The target is a thioredoxin-dependent peroxiredoxin from Marinilabiliaceae, or possibly one domain of it. Its site is a largely hydrophobic, methionine-rich helical surface bordered by loops, and the binder is a nanobody. Every structure and outcome here is computed, a reasonable guess at best, and none is measured.

Target sequence: MKLKEKQFAPDFTATDIYGNTFRLSDLRGKKIVLGFYRNVACPFCNRRVHQLMLNSVKLKNSNAAIVFLFESSNEKLKKSTFHKGISPWPLIGDPEQEVYKKYGVGTSVMKMMRTFVSANPMKAMKEAKENGYDTEKDEDASMAMIPADFFINENFMIERAHYGKHMDDHVPLEDLLAFAEAK

Starting nanobody: QVQLQESGGGLVQAGGSLRLSCATSTHISSFALVAWFRQAPGKEREFVAVLKISSGSTDYANSVKNRFTISRDNAKNTVYLQMNSLKPEDTAVYYCAAILQEYWGGYGFLVPNWGQGTQVTVSS

Computed backbone of the complex, before any changes:
């Protein structure tokens, strides 16, 4: 079931790619940008990660914590030189989709089909190769996972719940930067 | 190279029925899914129906639910769209699209094979 704005964020505990225990509620008091991504090979998701890396100085100078969840395993994420560049932001593989389920994030064949007319996969694949974020495919991926983004304020309440309409639909970058930088 | 060819379009009175066919150049079992889309003049192409080949499960756009049925005939390598209770707003070029099973687990699943389209015109 989709989460609503102005509710408390569901807490969770997970293991990050380096074996460290991560608990979302340990970030209480900070702004949190929590991203639910598809698999490690998705050019749309990797474009968003690349965009965040290009803005890392702004984001690190803010009081915001940026947290990345992927449906790929920690093992597959750790093999990716590109995704290790997310450090020091938390990077967590959730191949069983346990956290995805808590946040109402899941697969949609209809939204996957919408991607074919609402986005440009061939251009995204070219951009990934040109910019160095094309990665090995993930044979275990669900294939129809739809991304989502959540802005969680300093009181651990959801301020923005963005459920993607297709595979290339992450929350607008300018909205993310505005949230992270706001005082 | 997989080829898809739609047929069965035409002019029909409102309330009537048509069956569209999507003939494929390879076995149906080689696809992960086959879908129908449509595009009315001046509008963007929209999803109509999808058939997941391995499970046989189907899904439909709300605007066509309970009026349209997607099905297949494996012996003829053909996917059908049965369109009943047709309305003037169903007027469009109908396209079939398919994703090969072998492209699961990579970027290829995001690039479907498209047919050329077949015109459906529903008069009032």
């Amino acid at each position: 079931m989709k989460l609503k704005e102005k509710q408390f964020a569901p807490d969770f505990t997970a293991t990050d790619i380096y074996g460290n225990t991560f608990r979302l509620s340990d970030l209480r008091g900070k702004k949190i940008v929590l991203g639910f991504y598809r698999n490690v090979a998705c050019p749309f998701c990797n474009r968003r990660v690349h965009q965040l890396m290009l803005n890392s100085v702004k984001l690190k100078n803010s009081n915001a914590a940026i947290v990345f969840l992927f449906e790929s395993s920690n093992e597959k994420l750790k093999k990716s030189t590109f995704h290790k560049g997310i450090s020091p932001w938390p990077l967590i593989g959730d191949p069983e989709q346990e956290v995805y389920k808590k946040y109402g994030v899941g697969t949609s064949v209809m939204k996957m089909m919408r991607t074919f007319v609402s986005a440009n996969p061939m251009k995204a694949m070219k951009e990934a190769k040109e910019n160095g974020y094309d990665t090995e495919k993930d044979e275990d991926a669900s294939m129809a996972m739809i991304p989502a983004d959540f802005f969680i304020n300093e009181n651990f309440m959801i301020e923005r719940a963005h459920y993607g309409k297709h595979m290339d639909d992450h929350v607008p970058l300018e909205d993310l930067l505005a949230f992270a930088e706001a005082k | 190279q997989v080829q898809l060819q739609e047929s069965g379009g035409g002019l029909v009175q409102a309330g009537g029925s048509l069956r569209l066919s999507c003939a494929t150049s390879t076995h149906i079992s080689s696809f992960a899914l086959v879908a129908w889309f449509r595009q009315a003049p001046g509008k963007e192409r929209e999803f109509v129906a999808v058939l997941k080949i391995s499970s046989g499960s189907t899904d439909y756009a709300n605007s066509v639910k309970n009026r349209f049925t997607i099905s297949r005939d494996n012996a003829k390598n053909t996917v059908y769209l049965q369109m009943n209770s047709l309305k003037p707003e169903d007027t469009a070029v109908y396209y079939c699209a398919a994703i090969l099973q072998e492209y699961w687990g990579g970027y290829g699943f995001l690039v479907p094979n498209w047919g050329q389209g077949t015109q459906v015109t529903v008069s009032s």

Numbering runs sequentially along each chain, not by an antibody scheme. At the start, the binder's L33, F37, R45, F47, V50 and K52 cover the target's helical stretch from V109 to V117. The binder's CDR3 loop reaches the target's F116, M122, M125, M143, M167 and the region around P43. Each round mutates the incumbent, the best design so far.

Round 1. Does the binder mutation P112F send predicted binding up, down, or leave it flat?

Prediction: Down. In CDR3, P112 rests against the target's F116, and with phenylalanine there the complex has no reliable pose. Proline's compact ring restrains the backbone, so a larger, freer side chain may disturb both the fit and the loop's shape.

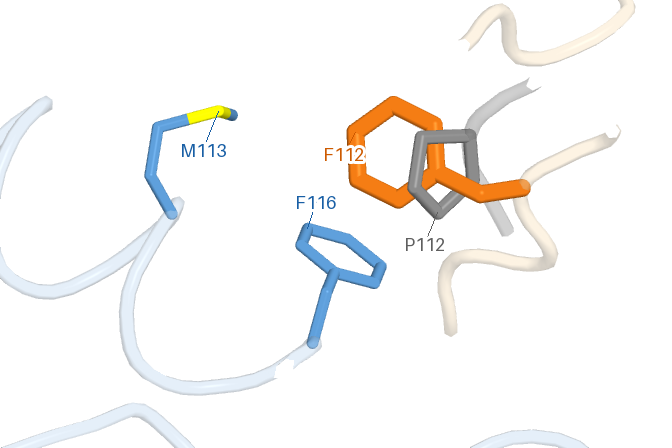
P112F beside target M113 and F116, with the old side chain gray, the new one orange and target residues blue. Each close-up shows one of several predicted models, with close polar atoms joined by dashes; a bond that most other predictions lack is treated as absent in the text.

Round 2. Is G105K expected to help or harm binding?

Prediction: Neither, really. This CDR3 glycine grazes the target's K137, D138 and E139, while lysine grazes only K137. A positive charge might have paired with the acidic residues, but no salt bridge appears. The incumbent stays.

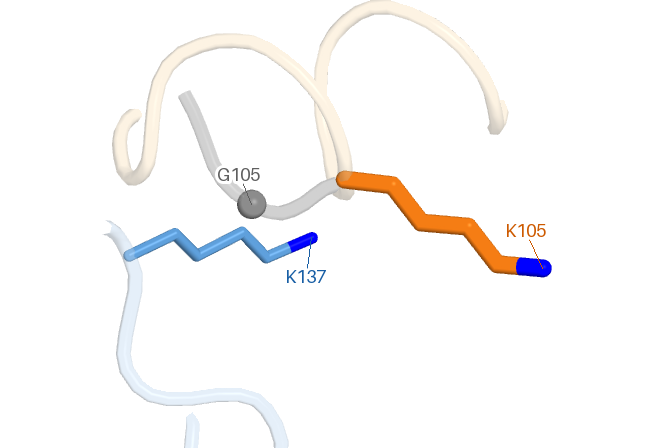
G105K near target K137, with the old binder laid onto the new pose.

Round 3. Where does the L33S variant land relative to the incumbent?

Prediction: Far below it. L33, in CDR1, lies against the target's M112 and M113, and the serine variant cannot be placed with confidence. Methionines favor nonpolar neighbors, and a short, polar serine probably leaves them poorly covered.

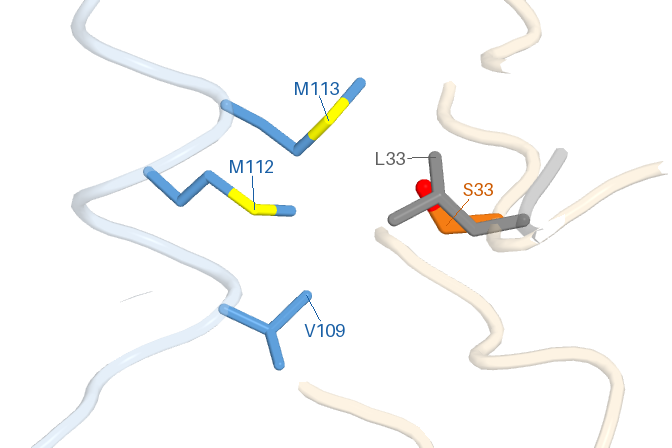
L33S with target V109, M112 and M113.

Round 4. Up, down, or flat: what does G106Q do to predicted binding?

Prediction: Up. Glycine at this CDR3 position skims the target's K137, and glutamine skims A41 and E136 as well. Such light contacts hardly explain the gain, though replacing a flexible glycine may steady the loop. G106Q joins the incumbent.

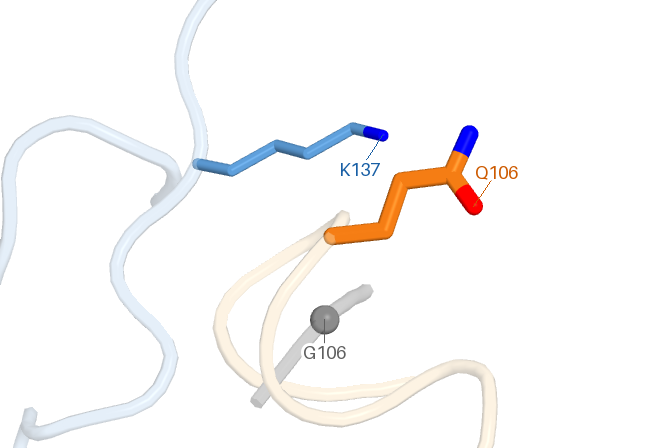
G106Q beside target K137.

Round 5. Plainly put, should K52Q help or harm binding?

Prediction: It helps. In the incumbent, this CDR2 lysine only brushes the target's V109, and glutamine does the same. The contacts offer no explanation, but a neutral side chain may be easier to accommodate beside a hydrophobic surface. K52Q is carried forward.

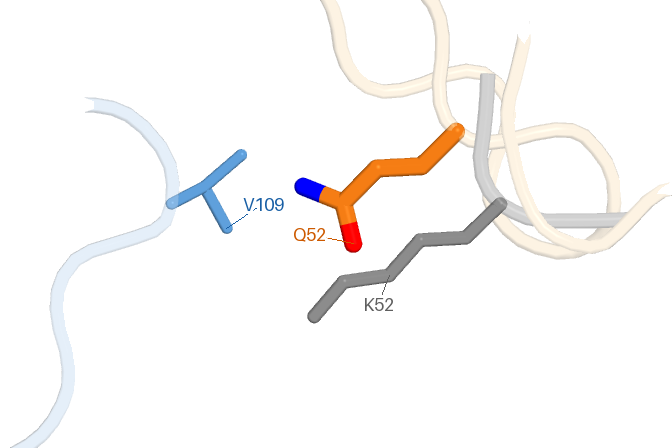
K52Q beside target V109.

Round 6. Where does P112V place against the incumbent?

Prediction: Below it. Valine keeps proline's packing on the target's F116, but the neighboring binder residue V111 loses its hold on the target's M122. With phenylalanine also faring worse, the likely lesson is that proline shapes CDR3 in a way that hydrophobicity alone cannot replace.

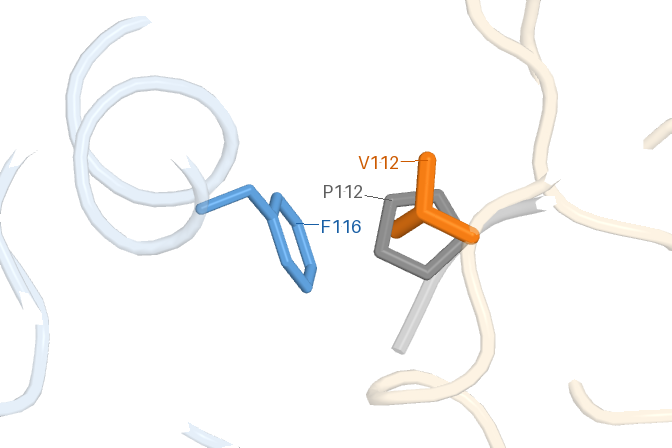
P112V beside target F116.

Round 7. Is predicted binding up, down, or flat with A35Y?

Prediction: Sharply down. A35, in CDR1, makes only glancing contact with the target's M113, and tyrosine leaves no dependable pose. The alanine sits between the binder's L33 and F37, both of which meet that methionine, so there is probably no room for a ring.

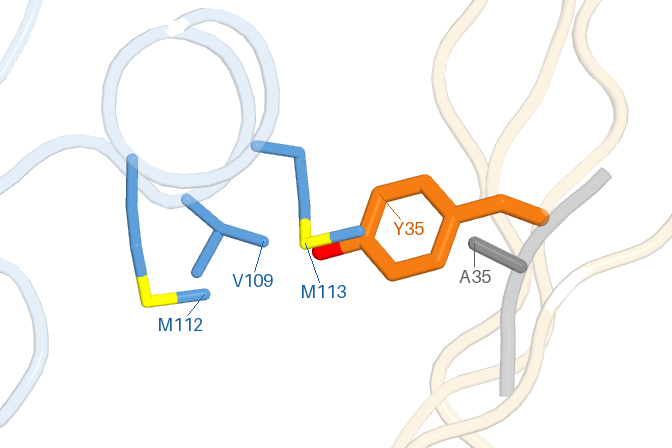
A35Y with target V109, M112 and M113.

Round 8. Would V50W be expected to help binding or harm it?

Prediction: It harms. V50, in CDR2, packs against the target's V109 and M113. Tryptophan keeps both partners, and the binder's V111 even gains the target's M125. The contacts do not account for the drop, though the bulky ring may fit less comfortably than valine.

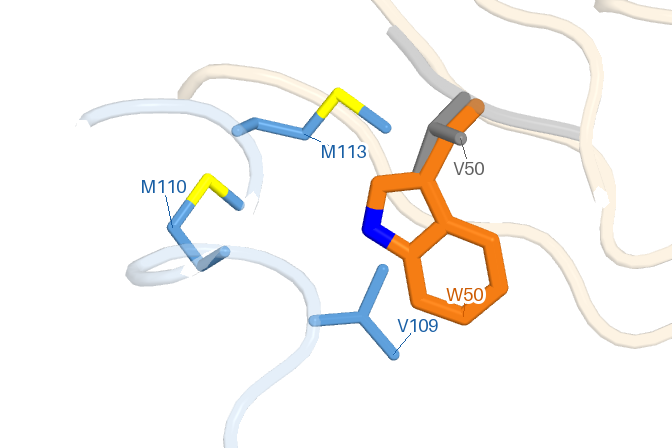
V50W with target V109, M110 and M113.

Round 9. Does L33G land above, below, or on par with the incumbent?

Prediction: Far below. The incumbent's L33 rests on the target's M113, and removing the side chain leaves the pose uncertain. Glycine and serine fare alike, which suggests that the missing hydrophobic bulk matters more than serine's polarity.

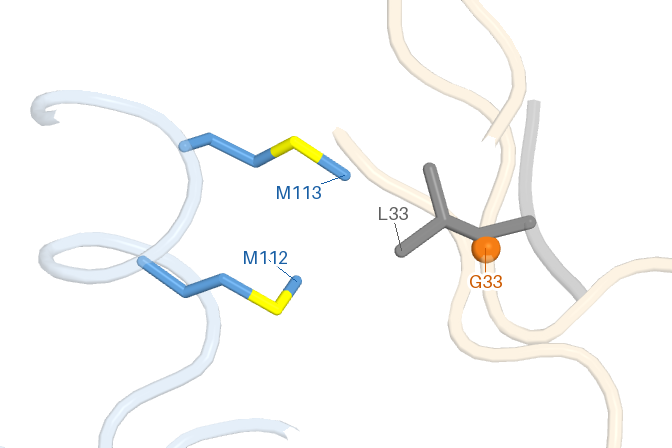
L33G with target M112 and M113.

Round 10. Which way does F109V move predicted binding: up, down, or neither?

Prediction: Flat. In CDR3, the binder's F109 lies on the target's M143 and M167, whereas valine lies on P43, F44, P121 and M125. The binder's L110 picks up M143, and its G108 backbone hydrogen-bonds to the target's R38, while its W114 lets go of the target's V117. The loop seems able to trade one hydrophobic arrangement for another. The mutation is not kept.

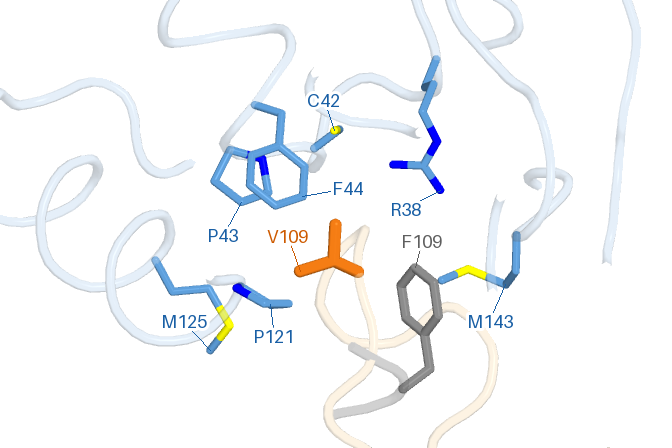
F109V among target R38, C42, P43, F44, P121, M125 and M143, with the old binder laid onto the new pose.

Round 11. Help or harm: what is the expected effect of A35V?

Prediction: It harms, badly. Valine turns alanine's light touch on the target's M113 into real packing, but the binder's L33 shifts from M113 to M112. Even a modest enlargement appears to displace a more useful neighbor. Together with the tyrosine result, this points to a tight space at position 35.

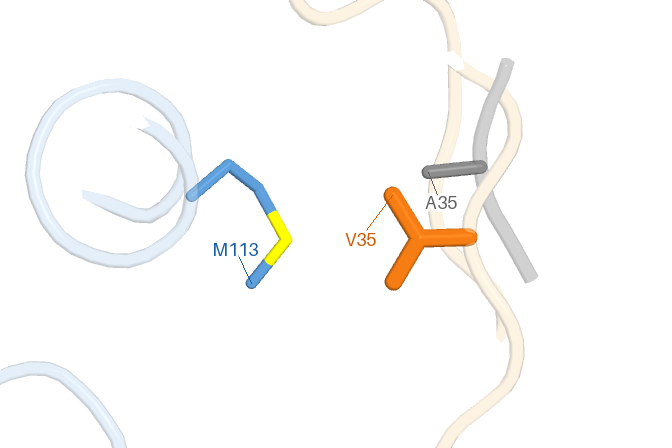
A35V beside target M113.

Round 12. Where does a variant combining V50I, G105N and P112R stand against the incumbent?

Prediction: Far below it. Beforehand, V50 packs on the target's V109 and M113, G105 skims K137 and D138, and P112 meets F116. Afterward there is no trustworthy pose. Swapping proline for a charged arginine is a plausible cause, given the earlier results at 112, but this round cannot separate the three mutations.

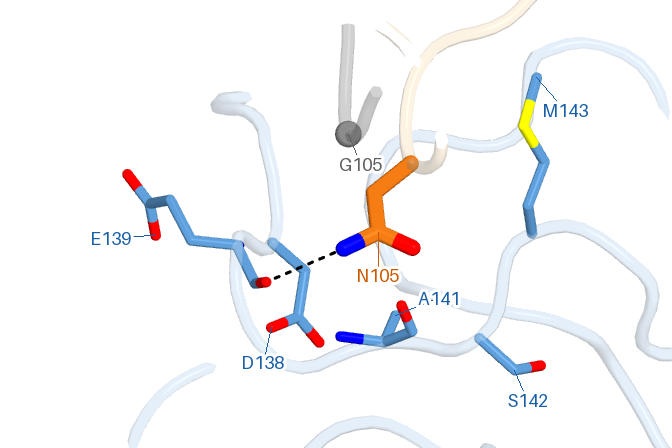
G105N near target D138, E139, A141, S142 and M143.

Round 13. Up, down, or flat: how do L33I, Q52Y and F109G together affect predicted binding?

Prediction: Far down. The original residues meet the target at M113, lightly at V109, and at M143 and M167, respectively, and the variant has no convincing pose. Isoleucine branches closer to the backbone than leucine, tyrosine adds bulk, and glycine removes a ring. Any of these could contribute, and none is tested alone.

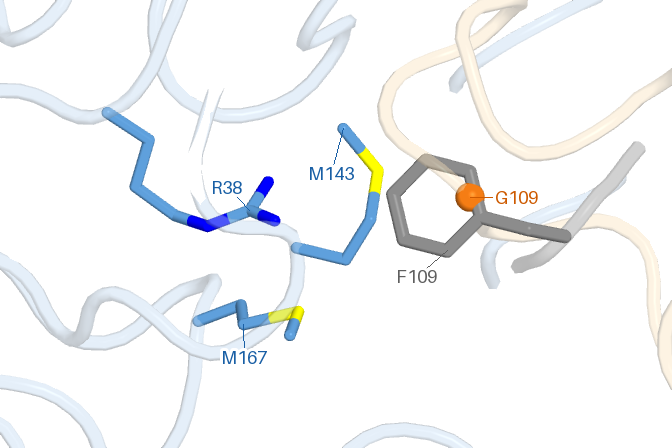
F109G with target R38, M143 and M167.

Round 14. Is V50N likely to help or harm binding?

Prediction: It harms. Valine's packing on the target's V109 and M113 fades to a light touch with asparagine. A polar amide is probably a poor partner for those side chains. Since tryptophan also falls short, the position seems to prefer something both compact and nonpolar.

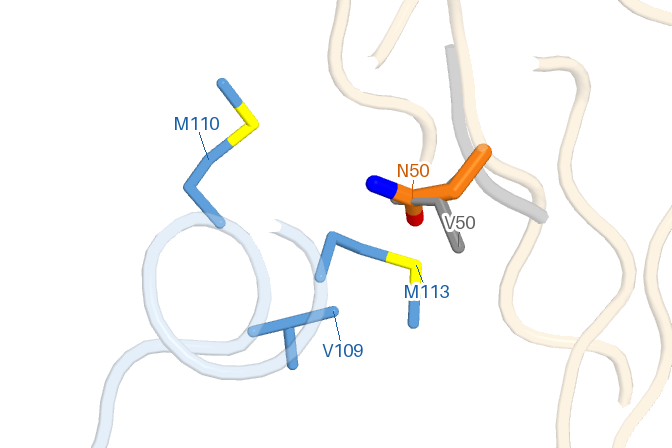
V50N with target V109, M110 and M113.

Round 15. Where does G105K land relative to the present incumbent, which carries Q52 and Q106?

Prediction: Above it. Glycine brushes the target's K137 and D138, and lysine brushes only K137. The gains lie elsewhere: the binder's A32 settles on the target's M143, L33 on M112 and F37 on F116, although Y107 leaves M125. Lysine may act indirectly, by changing how the binder sits. It made no real difference in round 2, so its benefit appears to depend on the mutations adopted since. G105K is kept.

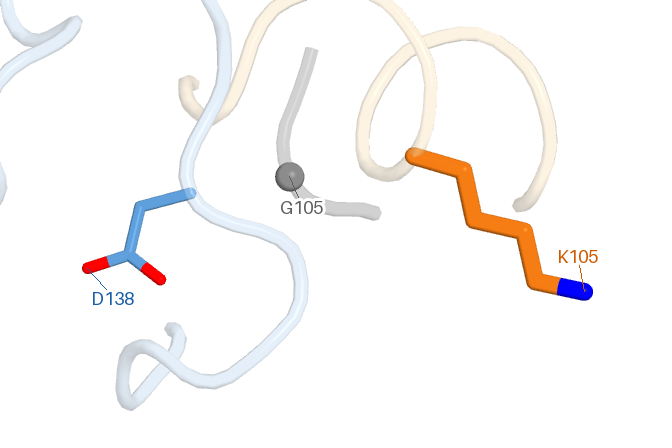
G105K near target D138.

Round 16. Does Q106G take predicted binding up, down, or nowhere?

Prediction: Steeply down. Either residue only grazes the target's K137. With glycine restored, the binder's Y107 packs on K137 and its G108 backbone hydrogen-bonds to the target's R38, but A32 loses the target's M143 and L110 loses M167. As in round 4, glutamine beats glycine, probably by holding CDR3 in a shape that favors packing elsewhere. Q106 stays.

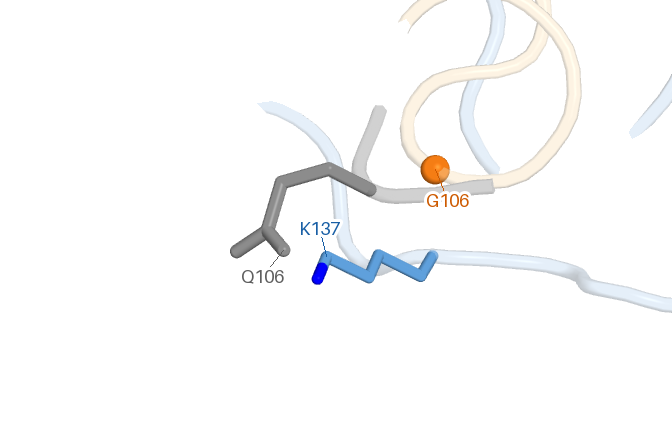
Q106G beside target K137.

Round 17. Taken together, should Y103W, Y107D and F109G help or harm binding?

Prediction: They help. All three lie in CDR3. Y103 rests on the target's M125, whereas tryptophan covers A141, S142 and M143. Y107 skims the target's A41 and K137, whereas aspartate forms salt bridges with K129 and K137. F109, which in this incumbent lies on the target's P43 and M125, gives way to a glycine that just reaches A41.

Elsewhere, the binder's W104 moves from the target's S142 and M143 to E139, L33 gains M143, and Q52 packs on V109. A broad ring on methionine and an acid between lysines both make chemical sense, but no single mutation can be credited. F109G also appeared in round 13, with different partners and the opposite outcome. All three are carried forward.

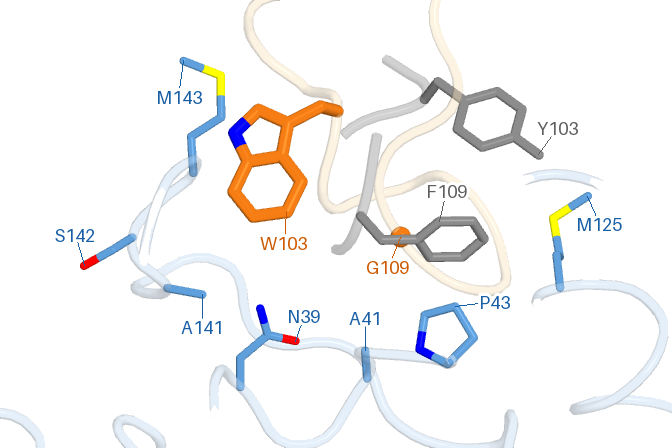
F109G and Y103W among target N39, A41, P43, M125, A141, S142 and M143.

This variant is the best overall. It carries K52Q, Y103W, G105K, G106Q, Y107D and F109G, has a confidently modelled interface, and is predicted to bind far better than the starting nanobody.

Final sequence: QVQLQESGGGLVQAGGSLRLSCATSTHISSFALVAWFRQAPGKEREFVAVLQISSGSTDYANSVKNRFTISRDNAKNTVYLQMNSLKPEDTAVYYCAAILQEWWKQDGGLVPNWGQGTQVTVSS

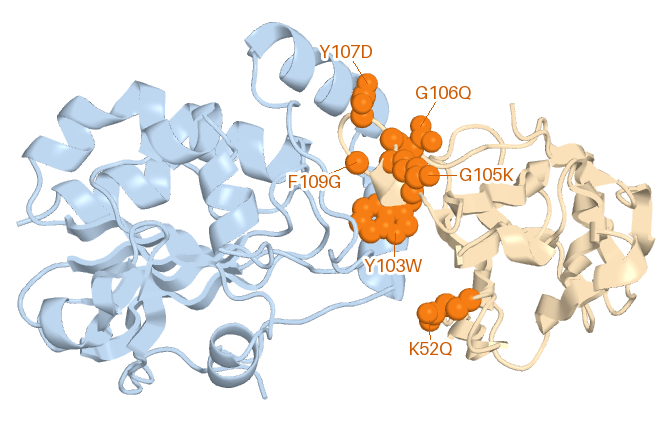
The whole final complex, with the target pale blue, the binder pale orange, and side chains that differ from the start as orange spheres.

Against this target, the predictions favor a closely fitted hydrophobic surface over the helical stretch from V109 to V117. On the binder, that means leucine at 33 and a compact nonpolar valine at 50, both meeting the target's M113, with a small alanine at 35 and a neutral glutamine at 52. The framework's F37, R45 and F47 complete this surface, though none was varied.

In CDR3, the predictions favor proline at 112 against the target's F116, and glutamine over glycine at 106, with lysine at 105 helping once Q52 and Q106 are present. The binder's A32, L33, W103 and L110 gather around the target's M143, and V111 covers P121 and M122. At the charged rim, an acid at 107 pairs with the target's K129 and K137, although D107, W103 and G109 are supported only as a set.

The changes to avoid, by these predictions, are shrinking L33, enlarging A35, making position 50 bulky or polar, replacing P112, and returning 106 to glycine. An added contact is no sure gain, especially where it displaces a neighbor from one of the target's methionines.